Substitutions in a nanobody against Corynebacterium PhoU

The target was PhoU, a phosphate uptake regulator from Corynebacterium. The site was a mostly helical surface, where leucines and alanines lay among glutamines and acidic side chains. All structures and binding effects described here were inferred by computation, and none was measured.

Target sequence: MRTAYRDTLNNFANDIVELSDTVHQVMDLASQALLAQPEAAQEPAAQAVARTEDLNLIRERSEARAFELLALEGPVASELRQVVSSIYIVEDFTRMAALATHIATAVLRRSPERVVPESVTPDFARLAELVDDMAQQTNAILKDPAGGIDTAINDDDDAVDKLNATLLALTTADDWAHGSRAAVDVAMLARYYERYADHCVNVCARIVFLATGKLPEGFLSSQFNID

Starting nanobody: EVQLVESGGGLVQPGGSLRLSCAASGFTFSSYFMSWVRQAPGKGLEWIGRIWSSGLVTYNPSLKSLVTISRDNSKNTLYLQMNSLRAEDTATYYCATRVFERGGKPMDYWGQGTTVTVSS

A model of the two together, with the target as the first chain:
Amino acid sequence: MRTAYRDTLNNFANDIVELSDTVHQVMDLASQALLAQPEAAQEPAAQAVARTEDLNLIRERSEARAFELLALEGPVASELRQVVSSIYIVEDFTRMAALATHIATAVLRRSPERVVPESVTPDFARLAELVDDMAQQTNAILKDPAGGIDTAINDDDDAVDKLNATLLALTTADDWAHGSRAAVDVAMLARYYERYADHCVNVCARIVFLATGKLPEGFLSSQFNID
Amino acid sequence: EVQLVESGGGLVQPGGSLRLSCAASGFTFSSYFMSWVRQAPGKGLEWIGRIWSSGLVTYNPSLKSLVTISRDNSKNTLYLQMNSLRAEDTATYYCATRVFERGGKPMDYWGQGTTVTVSS
Repeated sequence: MRTAYRDTLNNFANDIVELSDTVHQVMDLASQALLAQPEAAQEPAAQAVARTEDLNLIRERSEARAFELLALEGPVASELRQVVSSIYIVEDFTRMAALATHIATAVLRRSPERVVPESVTPDFARLAELVDDMAQQTNAILKDPAGGIDTAINDDDDAVDKLNATLLALTTADDWAHGSRAAVDVAMLARYYERYADHCVNVCARIVFLATGKLPEGFLSSQFNID
Repeated sequence: EVQLVESGGGLVQPGGSLRLSCAASGFTFSSYFMSWVRQAPGKGLEWIGRIWSSGLVTYNPSLKSLVTISRDNSKNTLYLQMNSLRAEDTATYYCATRVFERGGKPMDYWGQGTTVTVSS
């Protein structure tokens, strides 16, 4: 049973890496669609949505392996920690996939009109860059957990939180000139980026915990609001 | 299929200016971001900036005042304008993108690079 357990753990780890890569791809496409000229936005948005089927297959396989791990040995002690953390990592990526898909479908729904006003597209370009950096860091630690703890992700997360707050303040300002629909769209989209970033931080914290048995710095902070 | 070809490199004097081009083919250039990256001799890769299909640019903060990235979607061409060049700007300059092919996994594509030498 120990060999079968290890084989199932290895397959589960490979599933999580594939899930991470695919979620990052969907988010990248969603950001490209949001920040495209209207006539160029449909292709990346449609590709983001089309990859949802790949995400569903990977997620379903990952969930089946998590159940299999619980059934094989009834894991105890450190084994239970591994299985539970892996289940939470899959859930984080599932949430991130939904957020990325929501961005892409918002672009498709508003096509050929812009989703966000030009006055705030620089802020969304900055959000997209920060989140892409966080996604790359998350993918890197998944592939090499022993490579170290990356504190740069917390700086990126703080920058995302600040931008989200700035965008929300703009949508409620007396001089907001774009109407209530645009204000709602901007607030919702900024929130999607912020939640995606939060999930990146959660995944990284869980991977470090698995690799070291220690919680990373700031685990008890509001950034790790365990869902 | 996807090709990125940089040009415009060469020898330039300190304080000079240079404009690099990246000709792109084999994908829908207007829909995807493009990036500039450089590598000085004996050094690691240094990201310069990313230009979104809308024309918005995100720069490496340390290089923001030194470079300007632009694109011409009608010519499938990416540009890097460099001013007030210094010896430390001597590097091979690459353009790059991530392209999603039909039914396939995304691929990172890089040009072969163009070399800029800043020397008296």

Numbering is sequential along each chain, with no antibody scheme. In the starting model, the nanobody's CDR1 lay against target Q32, A40, E43 and Q47. CDR2 reached from the patch around target L35 to the helix carrying E129, and CDR3 met target Q25, D28, L29 and R51.

1. Once S31G and F100I were introduced, the nanobody was predicted to bind far more loosely than the start. In CDR1, S31 had hydrogen-bonded to the backbone of target A40, while F100 in CDR3 had rested on target Q25 and L29. The mutant lacked both the hydroxyl and the aromatic ring and could not be placed reliably, so this pair alone did not show which loss mattered.

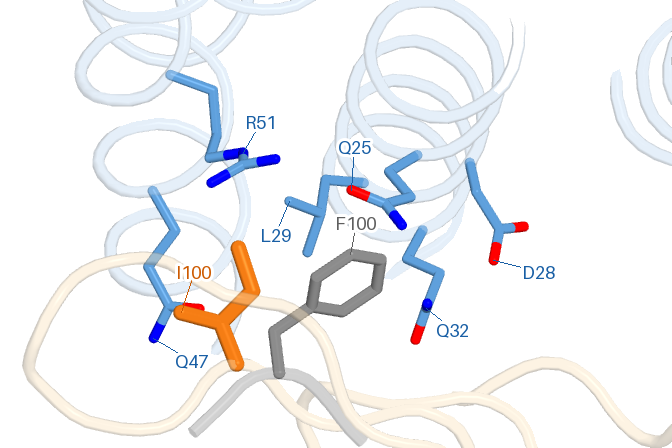
F100I near target Q25, L29 and Q32, with the old side chain gray, the new one orange and target residues blue. In every panel, a dashed line is a polar contact in that particular model; the text counts only contacts that most of the models share.

2. With S53D in place, predicted binding was worse than for the start. This CDR2 serine had sat against target A36, and the aspartate version had no dependable pose. A carboxylate is costly to strip of water, and an alanine neighbour would probably offer little in return.

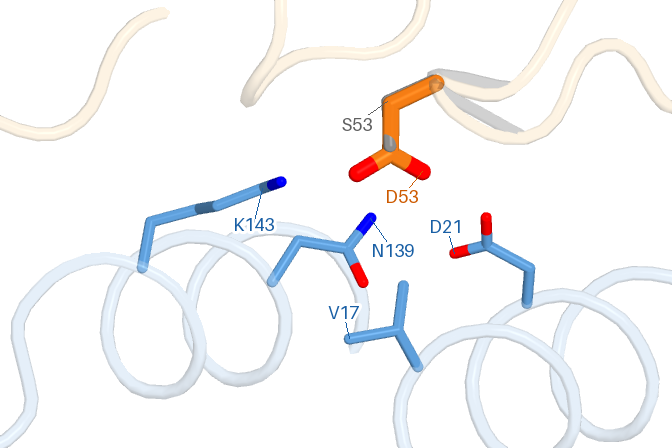
S53D with target V17, D21, N139 and K143, the old binder overlaid on the new pose.

3. Computed against the start, R50G with T58F was strongly negative for binding. Both CDR2 residues had touched target E129, and R50 had formed salt bridges with target E129 and D132. No convincing complex emerged. Removing a positive charge and putting a phenyl ring beside an acidic patch could each have hurt, but their effects could not be separated.

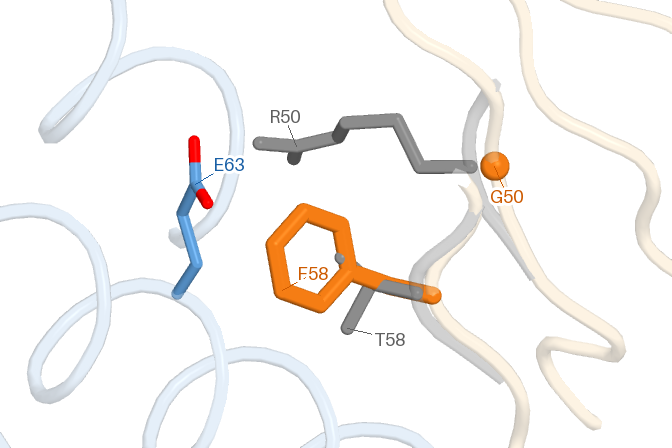
R50G and T58F with target E63, the old binder overlaid on the new pose.

4. Once S31Q was made, the nanobody was expected to bind more loosely than the start. Serine had reached the backbone of target A40 with a short polar group, whereas the glutamine's contacts were uncertain. Its longer, flexible arm may have been poorly suited to so close an approach.

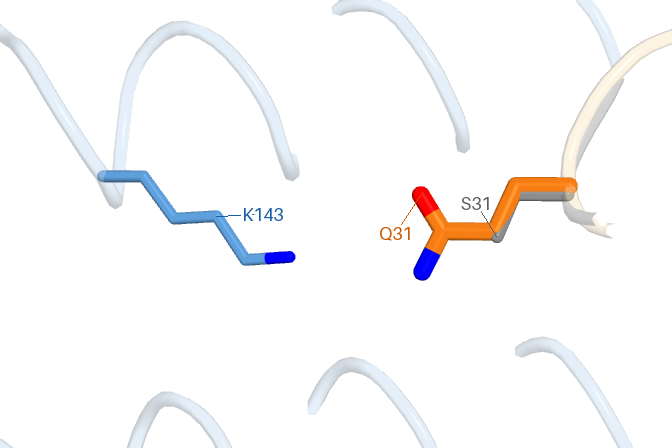
S31Q with target K143, the old binder overlaid on the new pose.

5. With S53D and F100V together, modelled binding was far worse than for the start. The original residues had contacted target A36 from CDR2 and target Q25 and L29 from CDR3, and the mutant found no settled position. The drop exceeded that for S53D alone, suggesting that valine was too small to stand in for the phenylalanine ring.

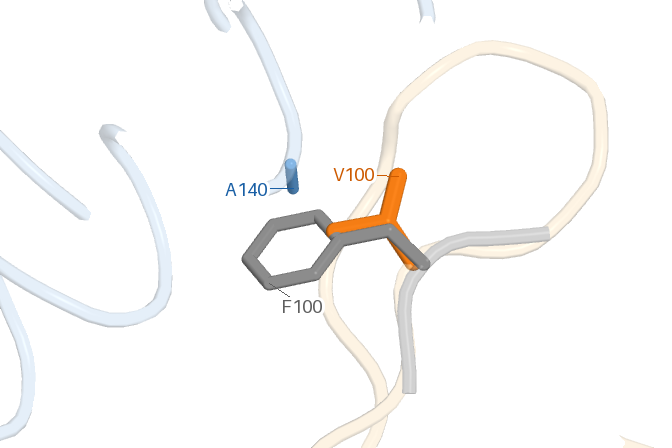
F100V with target A140, the old binder overlaid on the new pose.

6. Computed on its own, S31G was strongly unfavorable for binding, and the start remained the best design so far. The hydroxyl that had bonded to the backbone of target A40 was gone, and the pose was unreliable. Glycine may have both emptied that contact and loosened CDR1. This substitution could account for a large loss by itself, leaving the effect of F100I in mutant 1 unknown.

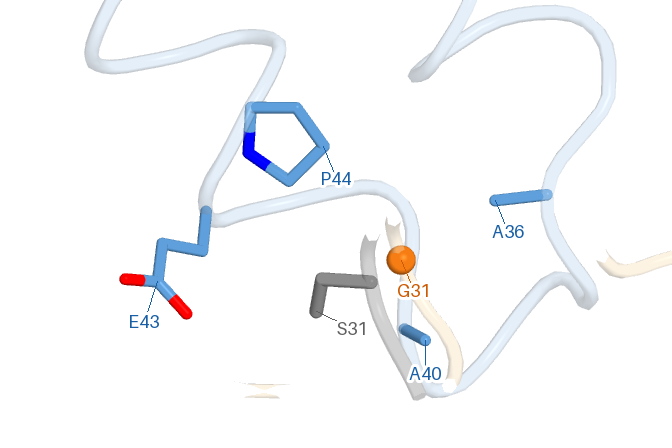
S31G beside target A36, A40, E43 and P44.

7. Once L56V was introduced, the nanobody was predicted to bind more tightly, and this became the best design so far. In CDR2, leucine had lain across target T121, P122 and A125, while valine touched only T121. Elsewhere, binder Y32 gained packing against target E43, and the backbone of binder S54 lost its hydrogen bond to target Q37. A compact hydrophobic side chain may have let the loop sit more comfortably, although the contacts did not clearly explain the gain.

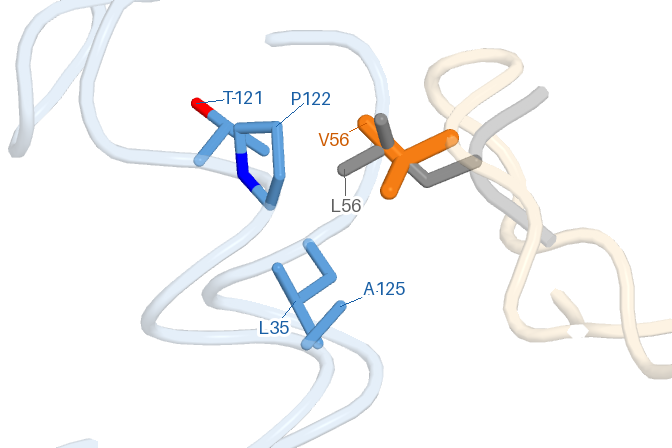
L56V beside target L35, T121, P122 and A125.

8. With S54M added to the L56V design, predicted binding was about the same, and the substitution was not kept. This CDR2 serine had hydrogen-bonded to the backbone of target L35 through both its main chain and its hydroxyl, and had touched target A36. Methionine instead lay against target L29 and Q32, with its backbone bonded to Q32. The nanobody had taken a different pose, so the tie said little about how methionine would suit the original one.

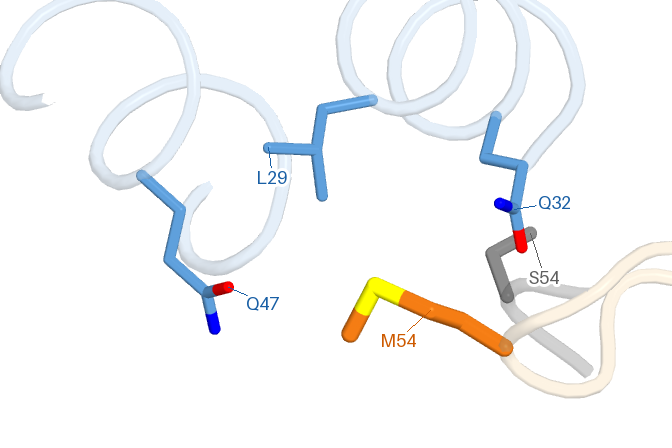
S54M with target L29, Q32 and Q47, the old binder overlaid on the new pose.

9. Computed against the best design so far, W52R was strongly negative for binding. The CDR2 tryptophan had spanned two stretches of the target, touching its S31, Q32 and L35 on one side and its A125, A128 and E129 on the other. The arginine mutant could not be positioned with confidence. Even with an acid nearby, a flexible cation apparently could not replace that broad, rigid ring.

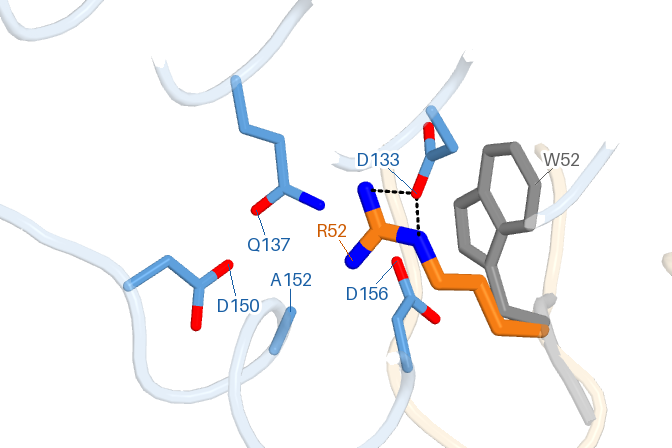
W52R with target D133, Q137, D150 and D156, the old binder overlaid on the new pose.

10. Once G103K was made, the nanobody was expected to bind much as the L56V design did, and glycine was retained. Neither residue made a lasting contact with the target from this CDR3 position. The lysine probably stayed in solvent, where its charge would make little difference.

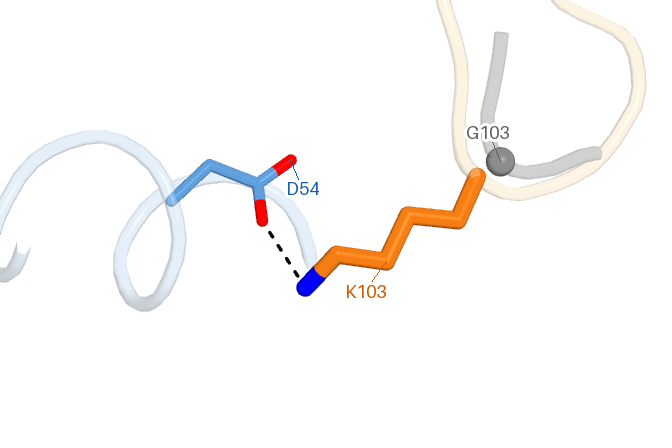
G103K with target D54.

11. With R50I in place, modelled binding was far worse than for the best design so far. Arginine had lain against target E129 and formed a salt bridge with it, while the isoleucine version gave no trustworthy pose. A short hydrocarbon branch would presumably leave that carboxylate without its partner.

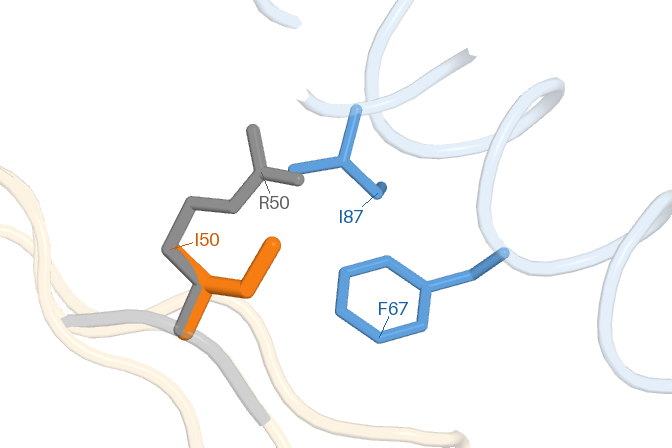
R50I with target F67 and I87, the old binder overlaid on the new pose.

12. Computed against the same L56V design, R50K was strongly unfavorable for binding. Lysine kept the charge but lost arginine's packing and salt bridge with target E129, and only grazed target D132. Binder Y32 also lost its packing against target E43. Positive charge alone therefore seemed insufficient, and the position probably needed the reach and flat, hydrogen-bonding guanidinium group of arginine.

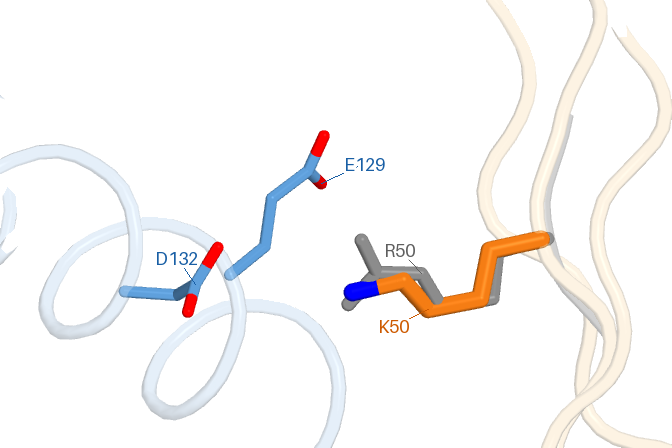
R50K with target E129 and D132.

13. Once S31K and E101G were introduced, the nanobody was predicted to bind far more loosely than the best design so far. Binder S31 had bonded to the backbone of target A40, whereas E101 in CDR3 had only brushed target R51. No new contacts could be assigned reliably. A long, charged side chain in CDR1 or a more flexible CDR3 could have been responsible, and neither was tested alone.

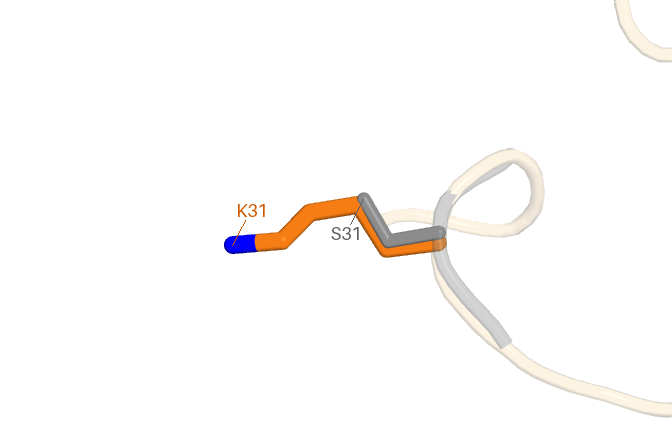
S31K, with the old binder overlaid on the new pose and no target residue near enough to draw.

14. With W52D and P106N in place, predicted binding was far worse than for the best design so far, and the pose was undetermined. Aspartate replaced the large CDR2 ring with a small acid at a position that had faced target E129. Asparagine replaced a rigid CDR3 proline that had rested on target Q25. Losing the tryptophan was a likely contributor, given W52R, but the proline's share was unknown.

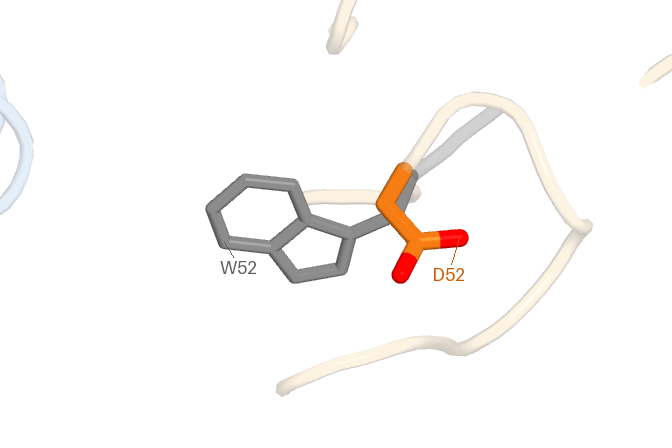
W52D, with the old binder overlaid on the new pose and no target residue near enough to draw.

15. Computed against the best design so far, W52N with K105L was strongly negative for binding, and L56V remained the only substitution carried forward. The mutant had no well-defined pose. Asparagine was probably too small to span target L35 and A128 as tryptophan had. K105 in CDR3 had made no persistent target contact, although an effect of leucine on the loop could not be excluded.

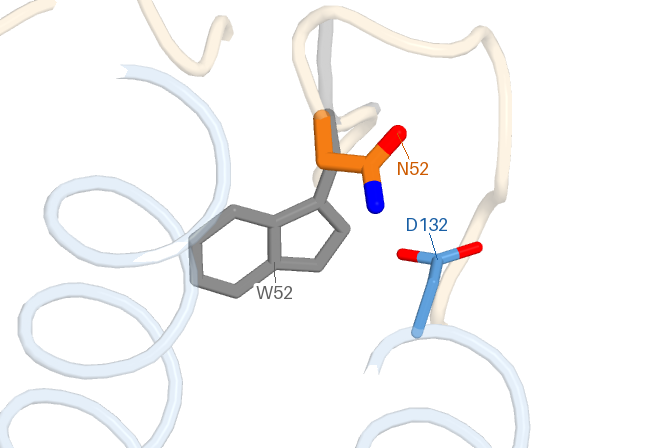
W52N with target D132, the old binder overlaid on the new pose.

16. Once S31H and S54I were added, the nanobody was predicted to bind more tightly than the L56V design, and both were kept. In CDR1, histidine packed against target A40 in place of serine's hydrogen bond. In CDR2, isoleucine gave up the hydroxyl bond but preserved the main-chain bond to target L35, and nestled against target L35, A36, R114 and T121. Binder F100 gained contact with target Q32, while binder Y32 lost its packing on target E43 and its hydrogen bonds to E43 and Q47. Broader packing may have outweighed the lost polar contacts, but neither substitution could be credited alone.

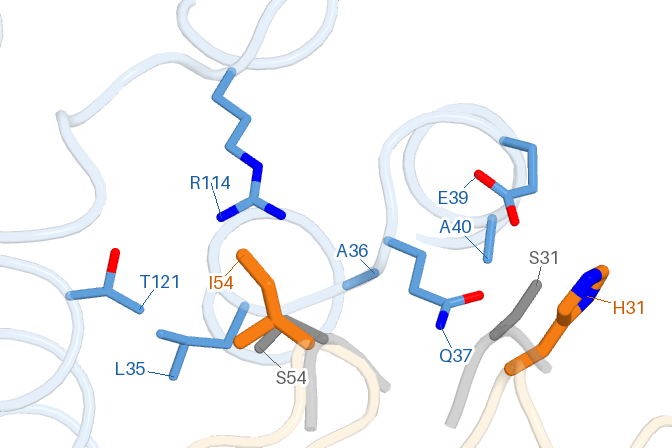
S31H and S54I among target L35, A36, A40, R114 and T121.

The best design overall carried S31H, S54I and L56V. Its predicted binding was far better than that of the start, and its interface was modelled with moderate confidence.

Final nanobody: EVQLVESGGGLVQPGGSLRLSCAASGFTFSHYFMSWVRQAPGKGLEWIGRIWSIGVVTYNPSLKSLVTISRDNSKNTLYLQMNSLRAEDTATYYCATRVFERGGKPMDYWGQGTTVTVSS

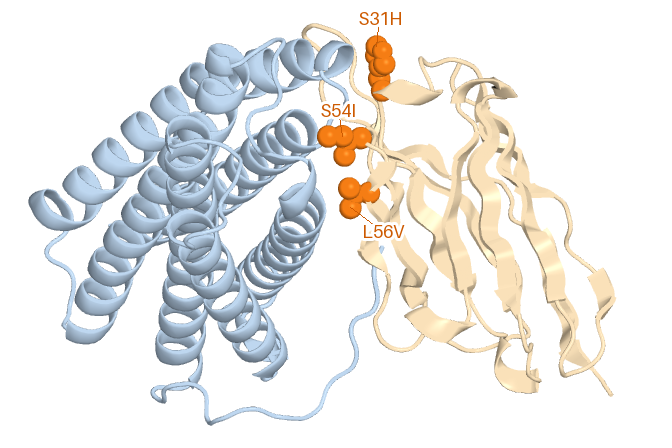
The final complex, with the target pale blue, the binder pale orange and the side chains changed by S31H, S54I and L56V as orange spheres.

Against this target, the predictions favored a binder anchored through CDR2, with a broad tryptophan ring at 52 between target L35 and A128 and an arginine at 50 paired with target E129. Around these, they favored a small neutral residue at 53 and a compact valine at 56. Isoleucine at 54, with its backbone bonded to target L35, was favored together with histidine at 31 against target A40. In CDR3, the best model retained phenylalanine at 100 against target L29, Q32 and P44, though that position was only ever varied alongside another. It also kept a salt bridge from binder R98 to target D28 and a backbone hydrogen bond from binder G104 to target R51, neither of which was tested.

The predictions argued against replacing binder W52 or R50, even with lysine at 50, and against aspartate at 53 or glycine or glutamine at 31. Adding a positive charge at 103, which had no steady partner on the target, brought no predicted benefit.